# Mutations in a nanobody directed at the PqqA binding protein

The target is the PqqA binding protein of *Methylococcus capsulatus*.

Target sequence: MSLQPDTLLELSPLLRMQWEEAQQRYVILYPEGMIELNETAAAILELCDGQHNLTSIVDKLERKYDASGIEPDVREMLESALNNGWIREIIAY

Starting nanobody, numbered sequentially along the chain: QLQLVESGGGLVQAGGSMRLSCAASRNILLAAVGWHRQAPGKQRELVAKILLSVTDYADSVKGRFTISRDNTKNTVYLQMNSLKVEDTAVYYCAAEEEFYADDYWGQGTQVTVSS

Co-folded model of the target and the binder:
Amino acid sequence: MSLQPDTLLELSPLLRMQWEEAQQRYVILYPEGMIELNETAAAILELCDGQHNLTSIVDKLERKYDASGIEPDVREMLESALNNGWIREIIAY
Amino acid sequence: QLQLVESGGGLVQAGGSMRLSCAASRNILLAAVGWHRQAPGKQRELVAKILLSVTDYADSVKGRFTISRDNTKNTVYLQMNSLKVEDTAVYYCAAEEEFYADDYWGQGTQVTVSS
């Protein structure tokens, strides 16, 4: 299912995102392991806090990195994260 | 799988210029891409890094080297000006895949600066 631009996103409650001092990078902790995140992934997933959607995530990243035209690539990463079960959509009724 | 191919290396006189290219097999717009170098008998060192428009440089190359990208060609460049003999090294391109901290590396291209 394709991601809607105004749907709020949050990290799965089964996961925890944590700064790892030894590695100097963020990790995702899940019940059976750990994944080391690169800088881009950490920046995107940090914004999946239940208060941002695709549109606002793209806006914040474009401002942070002085960039434009990244929506298709950010969308693809967010859809991958949804497919991996790392984030979920907050659906209003 | 992401593949990186460096090109543009060779022999150049001190004070000269050279541009290296790192061509990616797929879109790397959101990937952090770095140029590293390893001189004989030395540890590999990060020379320059780019993520979108944000760049960072090793102190030894600031003002002489410029990293840039052409997203329409999935290519990252290293423009090297005012080359010195100590810039002699094998230059490697490295990029991170999607979410993960693991780097993919090119095979390297030799840069030799003669006096």

All structures and effects on binding described here are computed rather than measured.

## Isoleucine in place of Leu29

With isoleucine in place of Leu29 in CDR1, the nanobody ranks better and becomes the current lead. Leucine lies against target Ile70 and Asp73, whereas isoleucine keeps only Asp73, so the contacts do not explain the gain.

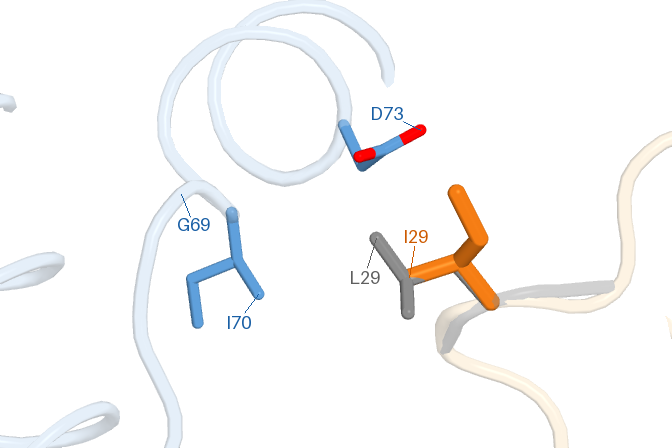
Isoleucine (orange) in place of Leu29 (gray), with target Gly69, Ile70 and Asp73 (blue). Throughout, dashed lines are the polar contacts of just the one model drawn; only those that persist from model to model count as bonds in the text.

## Tryptophan in place of Ser53

Predicted affinity falls sharply with tryptophan in place of Ser53 in CDR2. Serine touches target Asp66 and hydrogen-bonds to its backbone. The mutant cannot be placed reliably on the target, perhaps because a broad, rigid ring does not fit here.

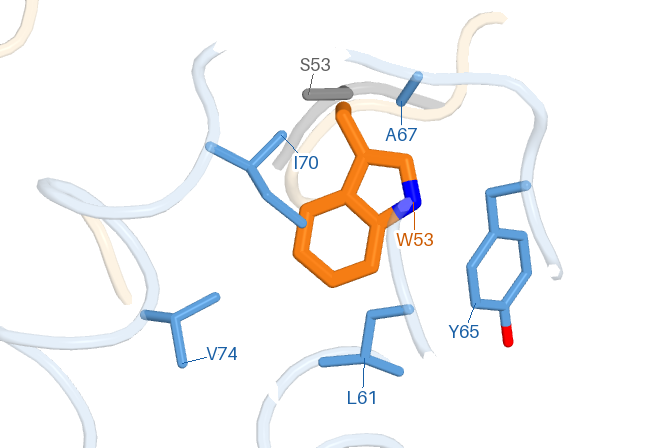
Tryptophan in place of Ser53, with the earlier binder overlaid on the new pose and target Tyr65, Ala67 and Ile70 drawn.

## Phenylalanine in place of Leu51

The calculation disfavors phenylalanine in place of Leu51 in CDR2. The ring keeps target Tyr65 but trades Glu39 for Thr40. Although binder Ile29 gains target Ile70, binder Leu52 loses target Ala67 and Ser53 its bond to Asp66, suggesting that the extra bulk displaces the loop.

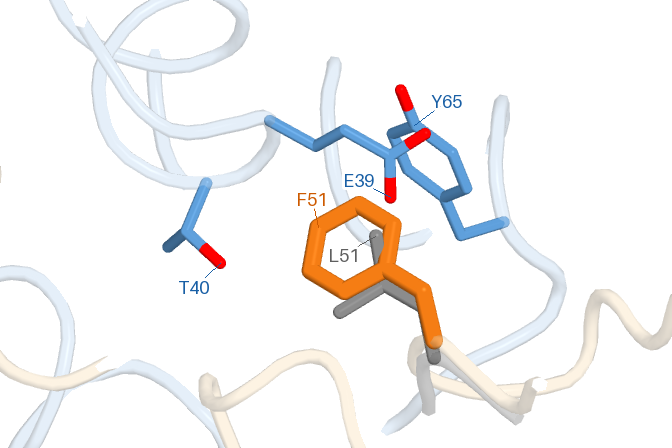
Phenylalanine in place of Leu51, with target Glu39, Thr40 and Tyr65.

## Glutamine in place of Tyr100

A CDR3 mutant with glutamine in place of Tyr100 ranks worse. It retains contact with target Ile35 and the backbone's hydrogen bond to Asn38, but loses Trp86. A flexible amide is probably a poorer partner for that tryptophan than an aromatic ring.

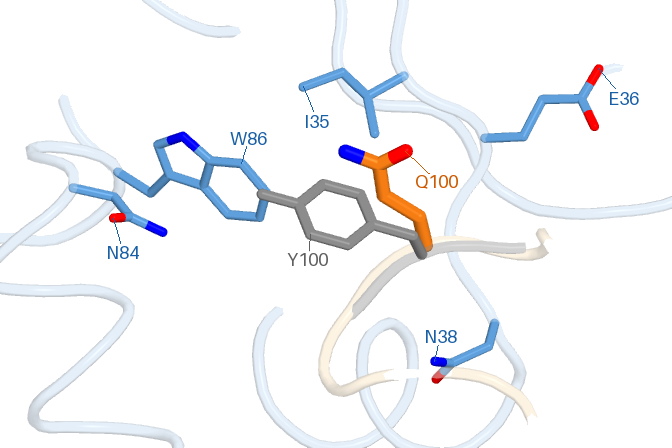
Glutamine in place of Tyr100, with target Ile35, Asn38 and Trp86.

## Phenylalanine in place of Leu52

Phenylalanine in place of Leu52 in CDR2 raises predicted affinity slightly and is carried forward. Both side chains rest against target Tyr65 and Ala67, and binder Ile29 regains target Ile70. The ring may cover this largely nonpolar patch a little more fully.

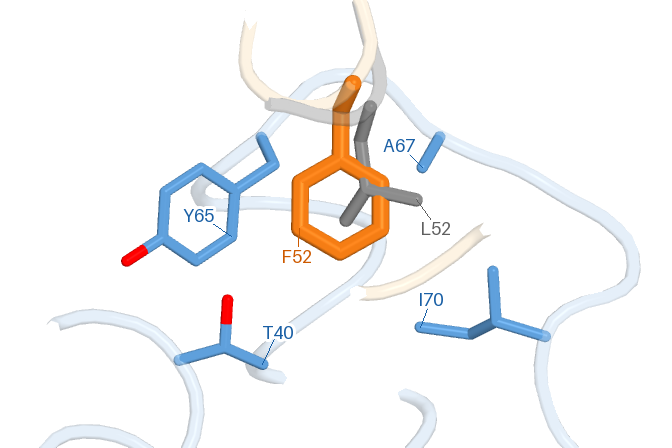
Phenylalanine in place of Leu52, with target Tyr65, Ala67 and Ile70.

## Lysines in place of Asn27 and Ser53

Lysines in place of Asn27 (CDR1) and Ser53 (CDR2) leave the ranking essentially unchanged and are not kept. Lys27 replaces a hydrogen bond to target Asp73 with a salt bridge. Lys53 bonds to the target backbone at Asp66 instead of Tyr65 and also pairs with Asp66's charge. The cost of desolvating these charges may cancel their attraction.

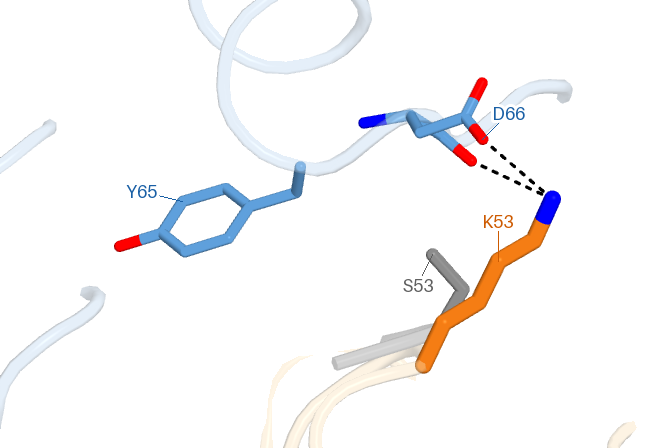
Lysine in place of Ser53, with target Tyr65 and Asp66.

## Phenylalanine in place of Glu97

With phenylalanine in place of Glu97 in CDR3, the mutant ranks worse than the current lead. Either residue only grazes target Asn38, leaving the decline unexplained.

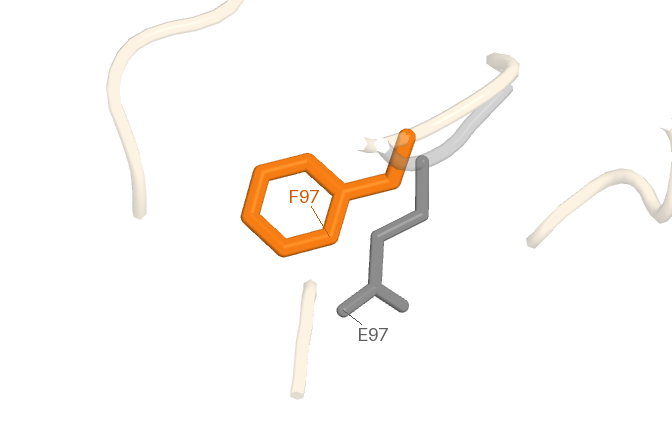
Phenylalanine in place of Glu97, with no target residue near enough to draw.

## Glutamine in place of Phe99 and serine in place of Tyr100

Glutamine in place of Phe99, together with serine in place of Tyr100, is strongly disfavored by the calculation. In the current lead, these CDR3 rings cover target Ile35, Ala41, Leu45, Met77, Ser80, Ala81 and Trp86. The mutant has no dependable binding pose. Smaller polar groups probably cannot fill this hydrophobic surface, though the two effects cannot be separated.

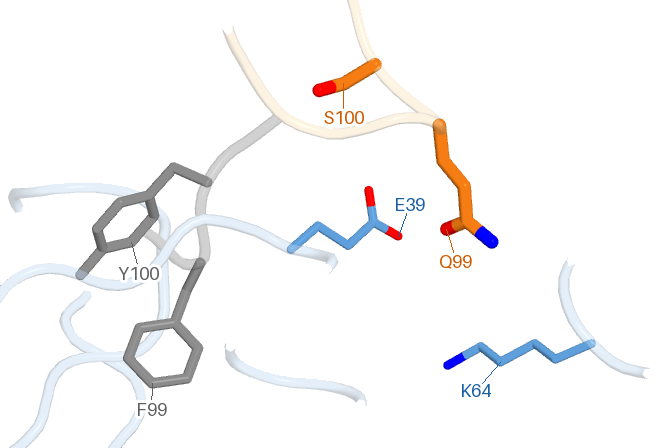
Glutamine and serine in place of Phe99 and Tyr100, with the earlier binder overlaid on the new pose and target Glu39 and Lys64 drawn.

## Isoleucine in place of Leu30

Isoleucine in place of Leu30 in CDR1 causes a large fall in predicted affinity. The backbone's hydrogen bond to target Thr40 survives, but the side chain gives up Val74 and Met77 while gaining Ile70. Binder Ala101 also loses its backbone bond to target Glu36. Branching nearer the backbone may spoil the fit against the target helix.

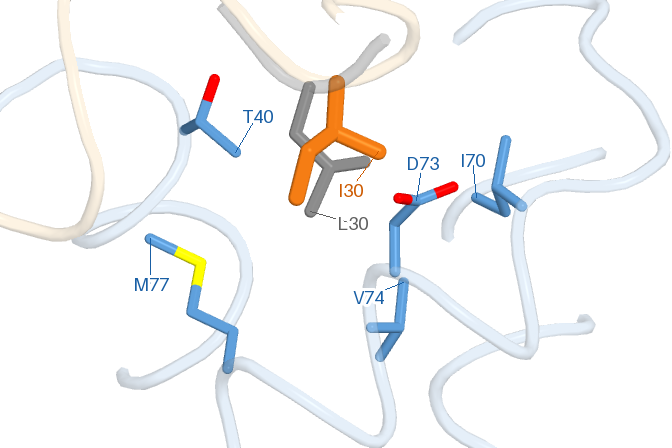
Isoleucine in place of Leu30, with target Thr40, Ile70, Val74 and Met77.

## Isoleucine in place of Val54 and aspartate in place of Glu98

Combining isoleucine in place of Val54 (CDR2) with aspartate in place of Glu98 (CDR3) ranks slightly better, and both are retained. Ile54 reaches target Tyr65, where valine had no lasting contact, while Asp98 preserves the backbone's bond to target Asn38. The added packing is a plausible cause, but neither mutation is tested alone.

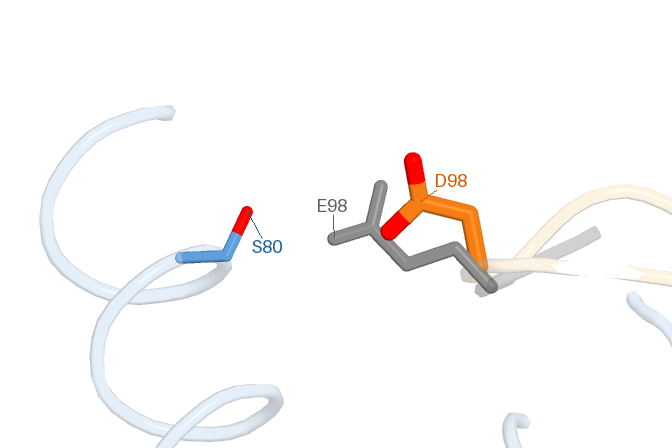
Aspartate in place of Glu98, with target Ser80.

## Asparagine, phenylalanine and leucine in place of Ala31, Glu97 and Asp103

This mutant carries asparagine in place of Ala31 in CDR1, with phenylalanine in place of Glu97 and leucine in place of Asp103 in CDR3. Predicted affinity rises, making it the current lead. Asn31 newly brushes target Asn38, position 97 still only skims it, and position 103 makes no persistent contact before or after. These contacts do not account for the gain. Phe97 was disfavored alone in an earlier lead, so its effect may depend on context or be outweighed here.

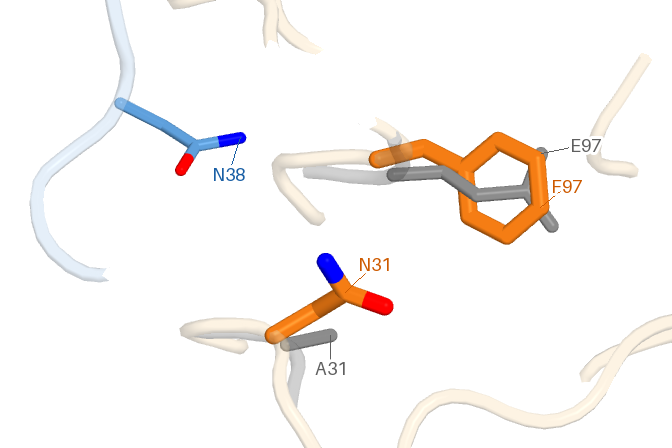
Phenylalanine in place of Glu97 and asparagine in place of Ala31, with target Asn38.

## Leucine in place of Phe52

Restoring leucine in place of Phe52 makes little difference to the ranking, so phenylalanine stays. Both cover target Tyr65 and Ala67. Binder Ile54 loses its target contact, while Asn27 and Ser53 gain hydrogen bonds to target Glu76 and Asp66, respectively. Any advantage of the ring appears marginal.

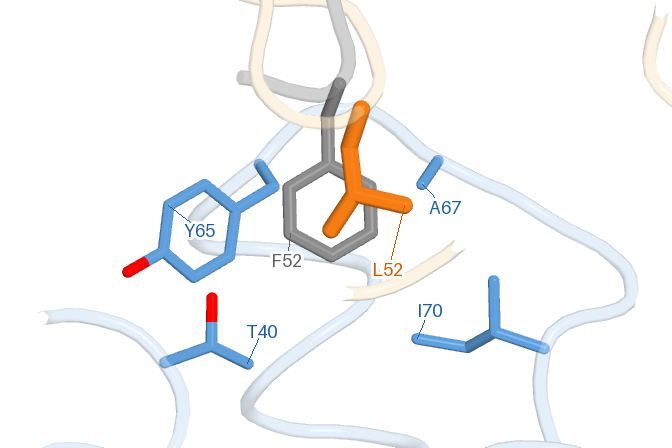
Leucine in place of Phe52, with target Tyr65, Ala67 and Ile70.

## Histidine in place of Phe99

Histidine in place of Phe99 ranks far worse. It keeps the backbone's bonds to target Asn38, still touches Met77 and Trp86, and adds a hydrogen bond to Asn84, but loses Ala41, Ser80 and Ala81. Binder Leu30 also parts from target Val74 and Met77. The new polar bond seemingly cannot repay the lost hydrophobic packing.

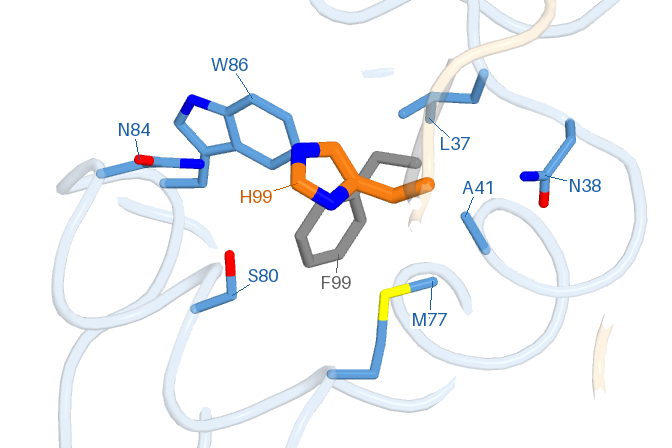
Histidine in place of Phe99, with target Asn38, Ala41, Met77, Asn84 and Trp86.

## Alanine in place of Phe52

With alanine in place of Phe52, predicted affinity falls. The methyl group still meets target Tyr65 but no longer reaches Ala67. Since leucine and phenylalanine span both, sufficient nonpolar bulk seems to matter more than aromaticity.

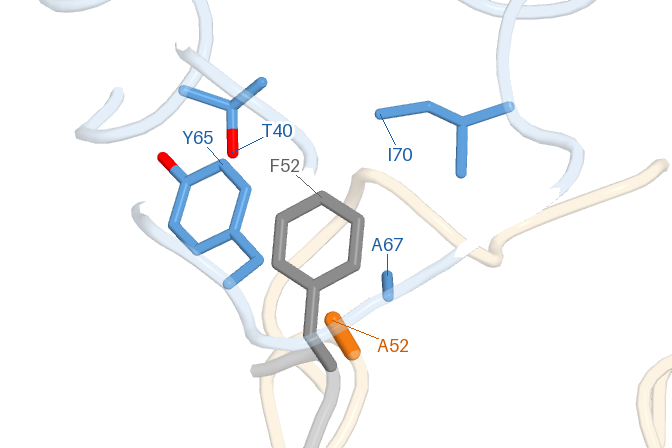
Alanine in place of Phe52, with target Tyr65, Ala67 and Ile70.

## Aspartate in place of Glu96

Aspartate in place of Glu96 in CDR3 is favored by the calculation and retained. Both acids sit against target Asn38. Binder Phe52 gains target Thr40, while Phe99 loses a backbone hydrogen bond to Asn38. The shorter side chain may let the loops settle differently, but the contacts give no clear explanation.

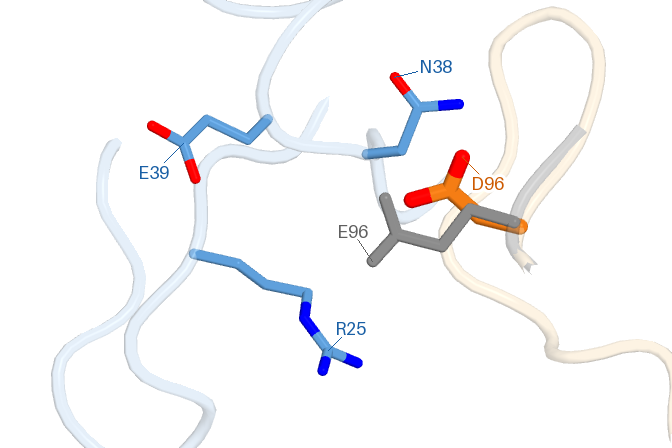
Aspartate in place of Glu96, with target Arg25, Asn38 and Glu39.

## The resulting design

This last mutant is the best overall, carrying Ile29, Asn31, Phe52, Ile54, Asp96, Phe97, Asp98 and Leu103. It ranks far better than the starting nanobody, and its interface is predicted with confidence.

Final sequence: QLQLVESGGGLVQAGGSMRLSCAASRNIILNAVGWHRQAPGKQRELVAKILFSITDYADSVKGRFTISRDNTKNTVYLQMNSLKVEDTAVYYCAADFDFYADLYWGQGTQVTVSS

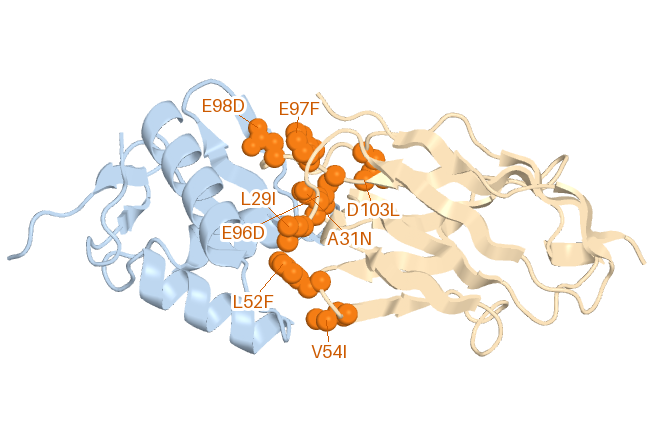
The final complex, with the target pale blue, the nanobody pale orange and the mutated side chains as orange spheres.

The predictions favor a binder with closely fitted hydrophobic side chains: phenylalanine at 99 against target Ala41, Met77, Ala81 and Trp86, tyrosine at 100 against Ile35 and Trp86, and leucine at 30 against Val74 and Met77. Around them, the binder's backbone hydrogen-bonds to target Glu36, Asn38 and Thr40. Near target Tyr65, the calculation prefers leucine at binder position 51 and phenylalanine or leucine at 52, and accepts serine at 53 and isoleucine at 54. At 96 it favors aspartate over glutamate.

The predictions argue against polar replacements at 99 and 100, isoleucine at 30, bulky rings at 51 or 53, and alanine at 52. Added salt bridges to target Asp66 and Asp73 bring no net predicted benefit.